The starting design is a 90-residue minibinder that lays two helices and their connecting loop against a small GTP-binding protein from Saprospira.

Target sequence: MKNSKIIFTGSFAAGKSSILAQLVGDTFQSSYHTTIGPRFLEHKRGKAHYFFVDLGGEVGQEKIPPIRFINAKHIVYVVDLSRPQLFEQAKKDLTFLSRKYPDIPLYFLANKQDLLAEDILAKRLAALPQEPVLICSAKTAENIQEIWKLF

Starting design: SLADKIIAKIKEVIKKIGKVISEIFETEGVNLSEFAPDFNKADQLNEVFLDLEESNSDDHDAIRKVLKEAEELHERMLKKFEEAKAKLAQ

The predicted pose of the binder on its target:
């Protein structure tokens, strides 16, 4: 059984925890969290053993302790499509993470597509700092299960 | 300076902790949730270390306390990891 550590980070209130709750659903096997610090979610799926690190709360990417990324297989950065004022910060965050951790695959997810009309969504996606690998909604579960294909 | 030497030693211990973390994740069958408190403590110590390094602190008592806590975490994680590996060998 292969262990896979996956870091979930993102812009303020982007819905990281909601995505993880939808992704693992009622098959959630164990978690550990404190009043301070990240939430850890452990999930077995087929022959893979996933260890998700949810960086709950908002911290600058440069303030995240490097030891948190030890043996990480993937980094997932989540942005809230309904808050375009955060897209410039997302650009800075993605740039910082890719430069600091060049050997860890970095995936960009756009969340909360359900809050936008179709014509607004197209314009909003064009304003993103880069192409997201997935556009999803934790509220409607749209494209949430497609996230498994990244790992 | 003495502060610089102690801070450098904290960095060495944090690297050793990082190696233990890597070995834990590379070992099949280990109960990873058992180590979650240790992973959180490692995060806290690394954060404090980075703050000390950035500020060029000369508070020797605070710096020595961080070193002691880092050494204790390293020893605790090594012991827990060896015990976990022994259980898997049964």

The binder's first helix sets Ile17 and Ile21 against the target's helical Ile67, and Phe25 against the strand residues Lys5 and Phe51. The loop reaches the target's N-terminus. The second helix runs from the target's His49 and Phe51, past Tyr32 and Phe40, to Pro65, Ile67 and Arg68. Nothing here was measured in the lab: the structures are computed, and each effect is judged from how a predictive model rates the interface.

The first trial is Ile21→Val, in the first helix, where the isoleucine rests against the target's Ile67 and Ile70. Predicted binding is far weaker, and the model no longer places the binder reliably. Valine keeps the branched shape but is a carbon shorter, so this hydrophobic patch probably needs the full reach of isoleucine.

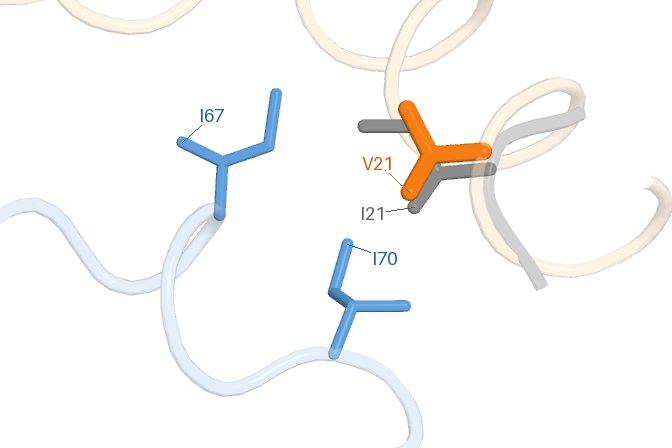
Ile21→Val beside the target's Ile67 and Ile70, with the old side chain gray, the new one orange and target residues blue. The close-ups each come from a single predicted structure, whose polar contacts are dashed; only those that persist from model to model count as bonds in the text.

Trial 2 makes Leu32→Met in the second helix, at a residue lying against the target's Asn3, His49 and Phe51. This is expected to reduce affinity sharply, and no trustworthy arrangement emerges. Methionine is hydrophobic too, but unbranched and more flexible, which suggests that leucine's compact shape matters here.

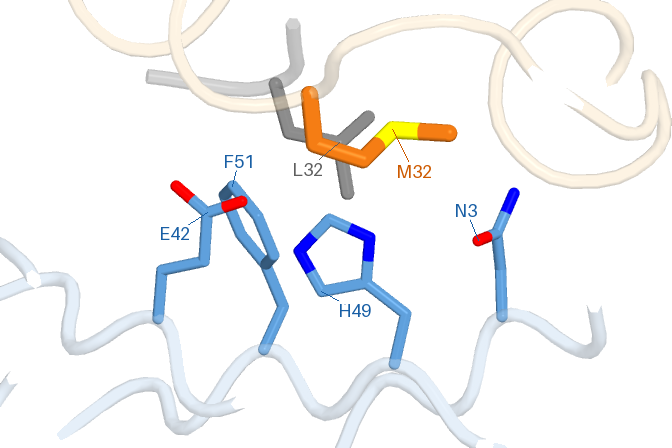
Leu32→Met with the target's Asn3, Glu42, His49 and Phe51.

In trial 3, Val30→Arg changes a loop residue that only grazes the target's His49. The mutation is predicted to destabilize the complex severely, leaving the binder's position uncertain. So light a contact does not explain the loss; a long, charged side chain may simply be hard to accommodate in this loop.

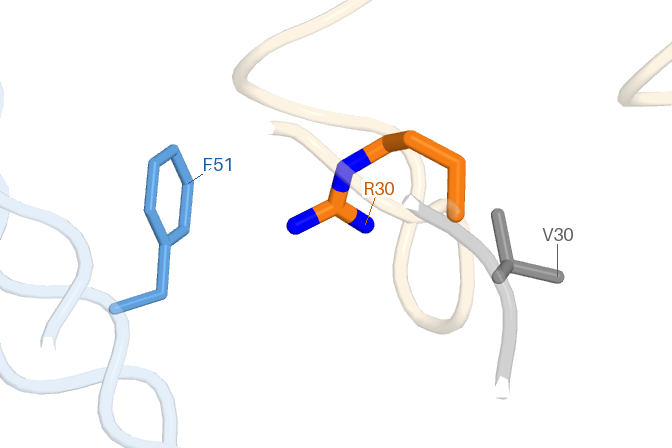
Val30→Arg near the target's Phe51.

Trial 4 is Asn46→His, further along the second helix. The asparagine touches the target's Pro65 and Ile67 and hydrogen-bonds to the Ile67 backbone. Predicted binding is stronger, and this becomes the best design so far. Histidine keeps those interactions and also meets the target's Pro66, while the binder's Glu28 picks up the target's Lys2. A larger side chain that can still make the hydrogen bond seems to fit this site better.

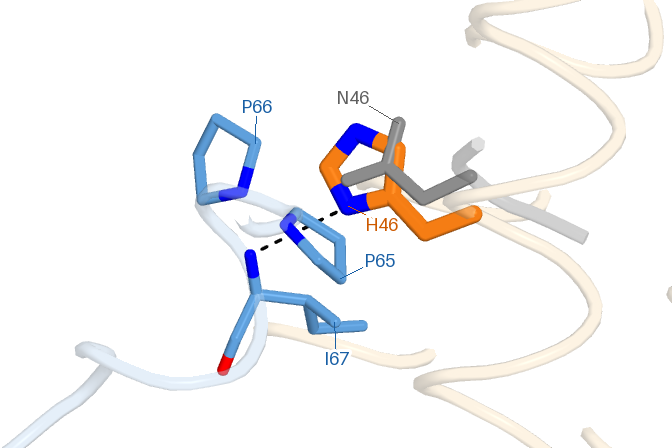
Asn46→His with the target's Pro65, Pro66 and Ile67.

Building on His46, trial 5 makes Asn40→Asp, where the second helix brushes the target's Pro38 and Phe40. The change is expected to enhance affinity and is carried forward. The aspartate settles against the target's Tyr32 and Phe40. Since the two side chains are nearly the same size, the gain presumably comes from the charge or altered hydrogen bonding, although no new polar bond appears at this stage.

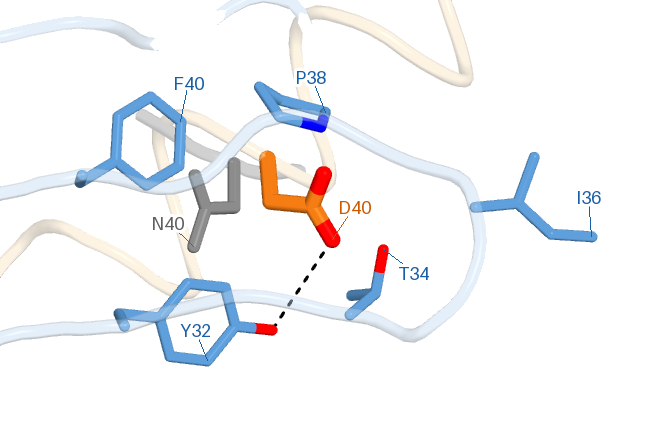
Asn40→Asp among the target's Tyr32, Thr34, Pro38 and Phe40.

Trial 6 combines Ala36→His and Glu47→Ala, both in the second helix. Ala36 sits against the target's Tyr32 and Phe40, and Glu47 just skims its Pro65. Together they are predicted to stabilize the complex, and both join the best design so far. His36 keeps alanine's partners, extends to the target's Phe51 and Glu42, and hydrogen-bonds to that glutamate. Ala47 lies against Pro65. Elsewhere, the binder's Glu54 forms a salt bridge with the target's Lys63, and Leu32 loses the target's Asn3. A polar ring plausibly suits an aromatic patch edged by an acid, but the credit cannot be divided between the mutations.

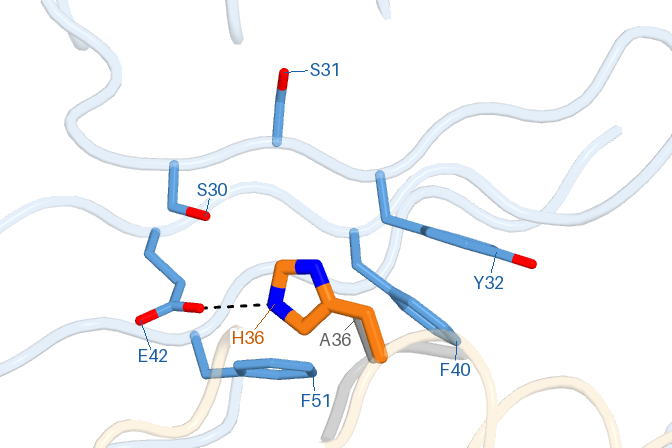
Ala36→His with the target's Tyr32, Phe40, Glu42 and Phe51.

Ser22→Ala, in trial 7, replaces a first-helix serine that hydrogen-bonds to the target's Asn71. Predicted binding is essentially unchanged, so serine stays. Alanine makes only glancing contact with the target's Ile70 and Asn71. Either the hydrogen bond is worth little, or alanine's preference for helices offsets its loss.

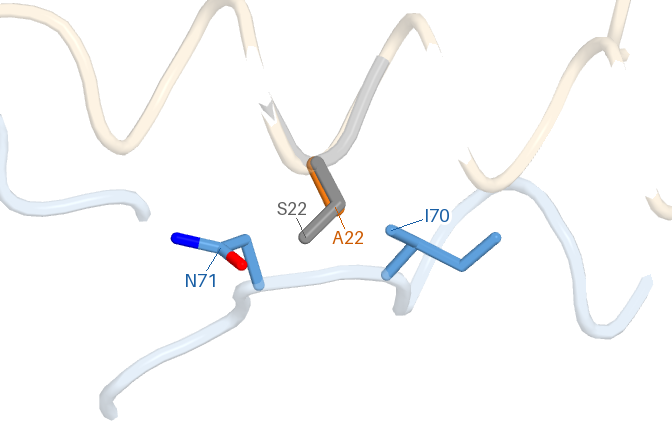
Ser22→Ala beside the target's Ile70 and Asn71.

Trial 8 makes Glu28→Gln in the loop, where the glutamate lies against the target's Met1 and Lys2 and hydrogen-bonds to the Met1 backbone. A steep fall in affinity is predicted, with no dependable placement of the binder. Glutamine has the same reach but no charge, so the likely loss is attraction to the positive N-terminus and neighboring lysine.

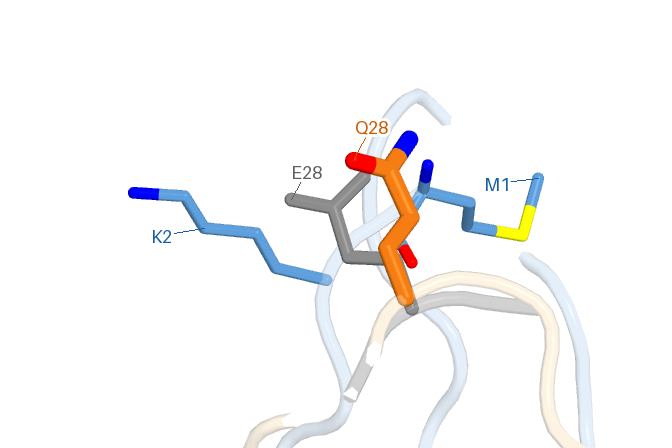
Glu28→Gln, overlaid on the earlier design's pose, with the target's Met1 and Lys2.

Trial 9 is His46→Gln. The histidine spans the target's Pro65, Pro66 and Ile67 and bonds to the Ile67 backbone. Expected affinity holds about level, and histidine is retained. Glutamine keeps Pro65, Ile67 and the hydrogen bond but misses Pro66, and the binder's Ala47 slips off Pro65. The Pro66 contact therefore looks dispensable; what histidine and glutamine share is a polar group with more reach than asparagine.

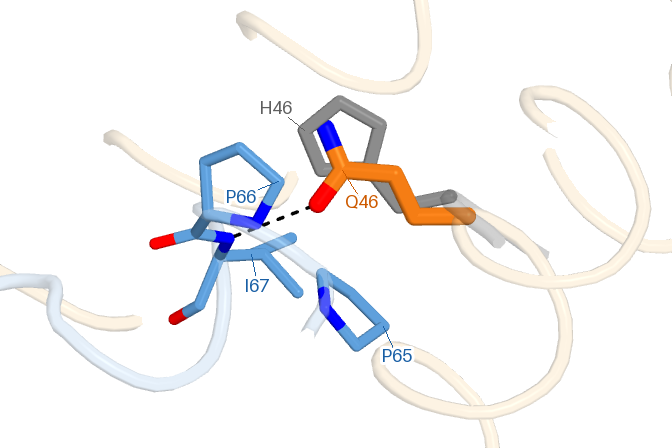
His46→Gln with the target's Pro65, Pro66 and Ile67.

Trial 10 pairs Glu28→Asp with His36→Tyr. Glu28 contacts the target's Met1 and Lys2, while His36 sits among its Tyr32, Phe40 and Phe51 and hydrogen-bonds to Glu42. Predicted binding is weaker, and neither mutation is kept. Asp28 retains the Met1 contact and backbone bond but loses Lys2. Tyr36 keeps all of histidine's partners, and the binder's Leu32 now touches the target's Glu42. The shorter acid may fall short or the larger ring may fit less comfortably; the pair cannot tell us which.

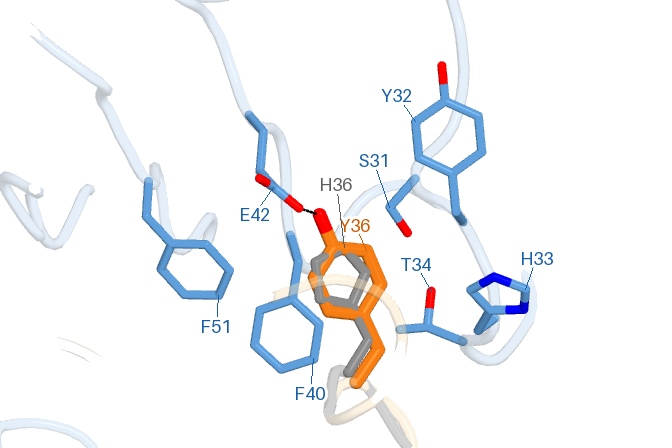
His36→Tyr with the target's Tyr32, Phe40, Glu42 and Phe51.

In trial 11, Asp43→Gly removes a second-helix side chain that lies along the target's Arg68 and forms a salt bridge with it. The complex is predicted to be more stable, making this the best design so far. Glycine itself hardly meets the target's Pro65, Ile67 and Arg68. However, the binder's Asp40 takes over the salt bridge to Arg68 and gains the target's Pro38, while the binder's Ala42 closes onto Ile67. Glycine usually costs helix stability, but here it may let the helix sit closer and free the arginine for a better-placed acid.

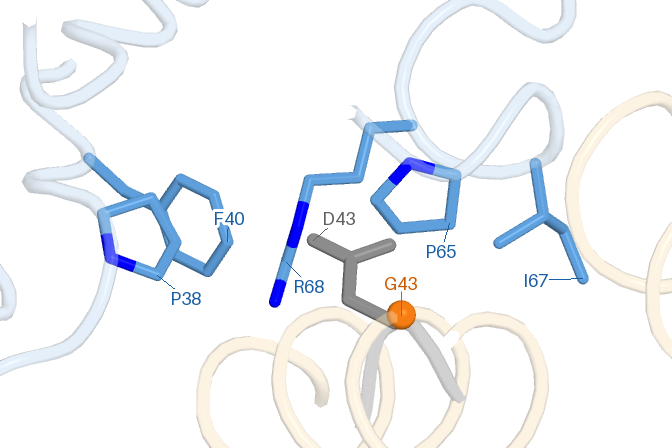
Asp43→Gly with the target's Pro38, Pro65, Ile67 and Arg68.

Trial 12 makes Phe25→Ile at the end of the first helix. The ring contacts the target's Lys5, Phe51 and Asn71, and the backbone hydrogen-bonds to its Asn3. Predicted binding is much weaker, and the model cannot settle on a docking. A smaller, branched side chain probably cannot replace a flat ring lying between an aromatic residue and a lysine.

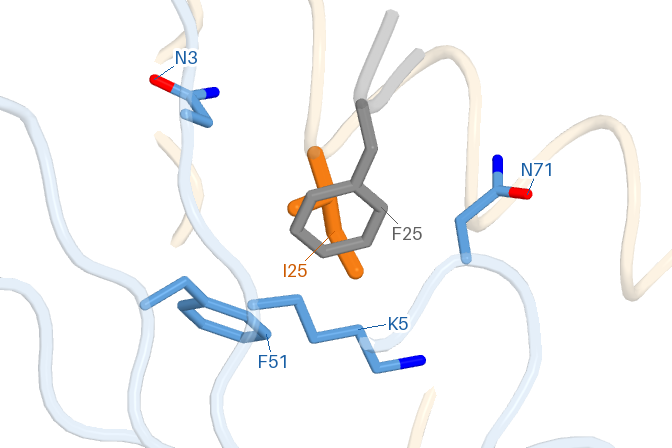
Phe25→Ile with the target's Asn3, Lys5, Phe51 and Asn71.

Pro37→Phe, trial 13, changes a second-helix proline that rests on the target's Tyr32. It is expected to leave affinity much as it was, and proline stays. Despite its size, phenylalanine only grazes Tyr32, and the binder's Ala42 loses the target's Ile67. Putting a ring near another ring evidently does not ensure that they stack.

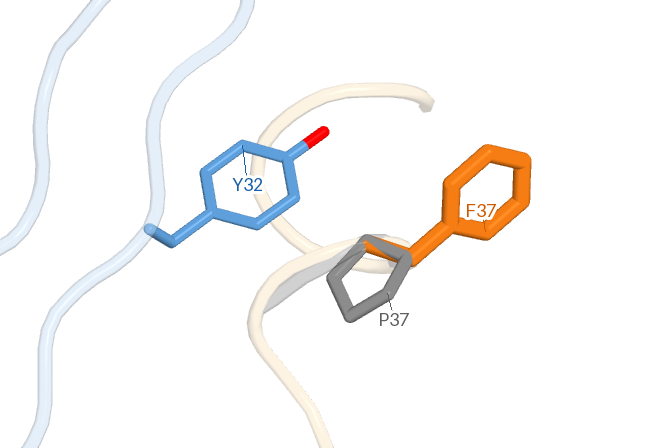
Pro37→Phe beside the target's Tyr32.

Trial 14 combines Leu32→Arg, at the contact with the target's His49 and Phe51, and His46→Asn, at the contact with its Pro65, Pro66 and Ile67. The pair is predicted to destabilize the complex greatly, and no reliable pose results. Asn46 was the less favorable residue earlier, yet the starting design docked with it. That points toward the charged arginine on a largely nonpolar surface, though it was never tried alone.

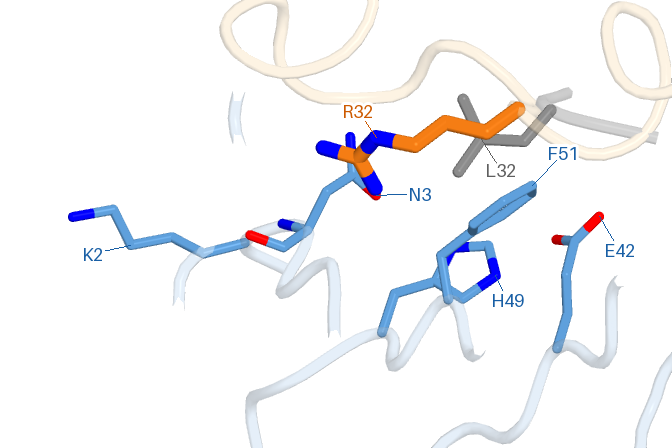
Leu32→Arg, overlaid on the earlier design's pose, with the target's Asn3, Glu42, His49 and Phe51.

Trial 15 revisits His46→Gln, now with Gly43 present and the histidine still covering the target's Pro65, Pro66 and Ile67. Again predicted binding scarcely moves, and His46 remains. Glutamine gives up Pro66 but preserves the Ile67 backbone bond, supporting the view that a ring is optional here.

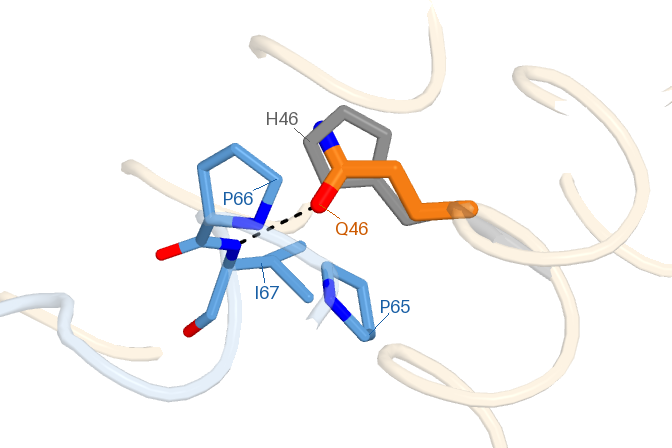
His46→Gln next to the target's Pro65, Pro66 and Ile67.

Trial 16 joins Phe25→Met to Leu50→Val. Phe25 lies against the target's Lys5, Phe51 and Asn71, whereas Leu50, in the second helix, only brushes its Pro65 and Pro66. A large loss of affinity is expected, and the binder's placement becomes uncertain. Losing the ring is the likelier cause, given the isoleucine result, but valine is a poorer helix former than leucine and could contribute.

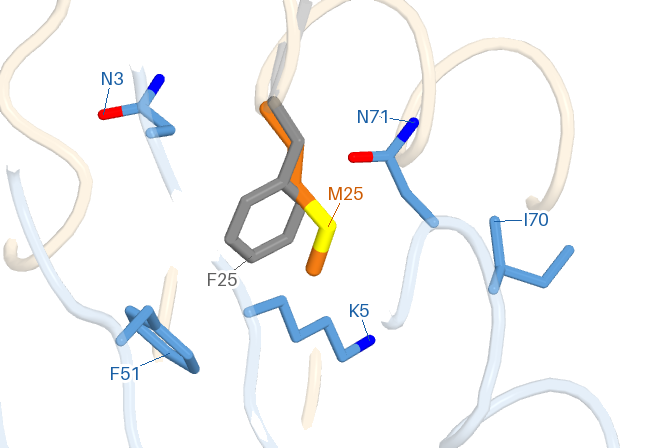
Phe25→Met, overlaid on the earlier design's pose, with the target's Asn3, Lys5, Phe51 and Asn71.

Trial 17 makes Ile17→Val and Phe25→Ile in the first helix, where Ile17 touches the target's Ile67 and Phe25 its Lys5, Phe51 and Asn71. Predicted binding is far weaker, with no credible docking. Phe25→Ile did as much on its own, so this says little about valine at position 17.

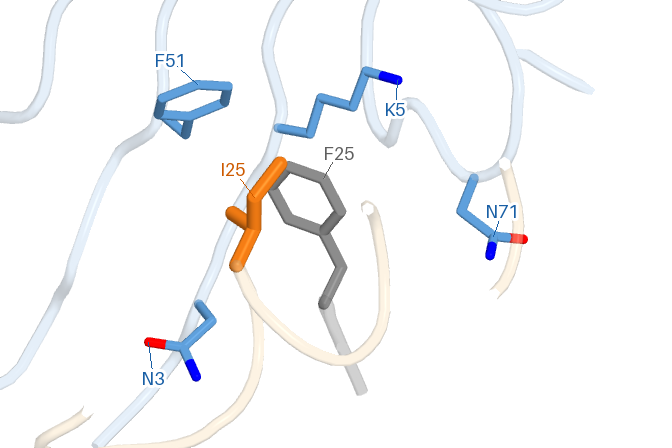
Phe25→Ile among the target's Asn3, Lys5, Phe51 and Asn71.

The best design overall is the one from trial 11, carrying Ala36→His, Asn40→Asp, Asp43→Gly, Asn46→His and Glu47→Ala. Its predicted binding is far stronger than that of the starting design, and its interface is modelled with confidence.

Final design: SLADKIIAKIKEVIKKIGKVISEIFETEGVNLSEFHPDFDKAGQLHAVFLDLEESNSDDHDAIRKVLKEAEELHERMLKKFEEAKAKLAQ

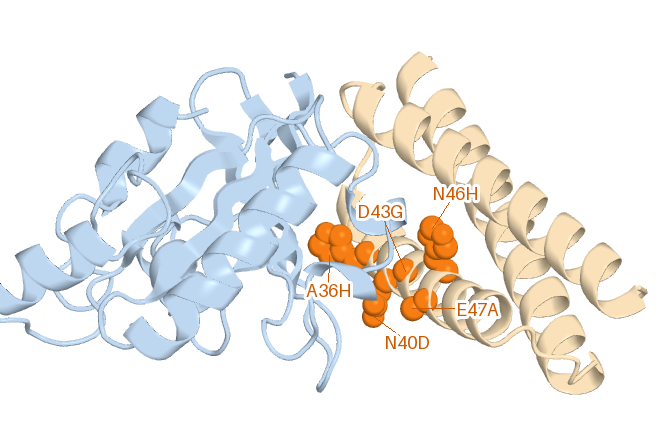
The final complex, with the target pale blue, the binder pale orange and the side chains that differ from the start as orange spheres.

The predictions favor a binder that covers the target's Ile67, Ile70 and Phe51 with closely fitted hydrophobic side chains: isoleucine at binder position 21, an aromatic ring at 25 and leucine at 32. Even conservative replacements there are costly. In the loop, they favor glutamate at 28 facing the target's N-terminus, and disfavor arginine in place of Val30.

Along the second helix, the model favors polar groups that also make close contact. Histidine at 36, introduced together with alanine at 47, sits among the target's aromatics and bonds to its Glu42. Aspartate at 40 engages the target's Tyr32 and Arg68, with glycine preferred over a second acid at 43. Histidine or glutamine at 46 reaches the backbone of the target's Ile67. Positions 22 and 37 tolerate the changes tried, with no predicted gain. The things to avoid are shortening or reshaping the hydrophobic anchors, neutralizing Glu28, and introducing a bulky charged residue near the target's His49 and Phe51.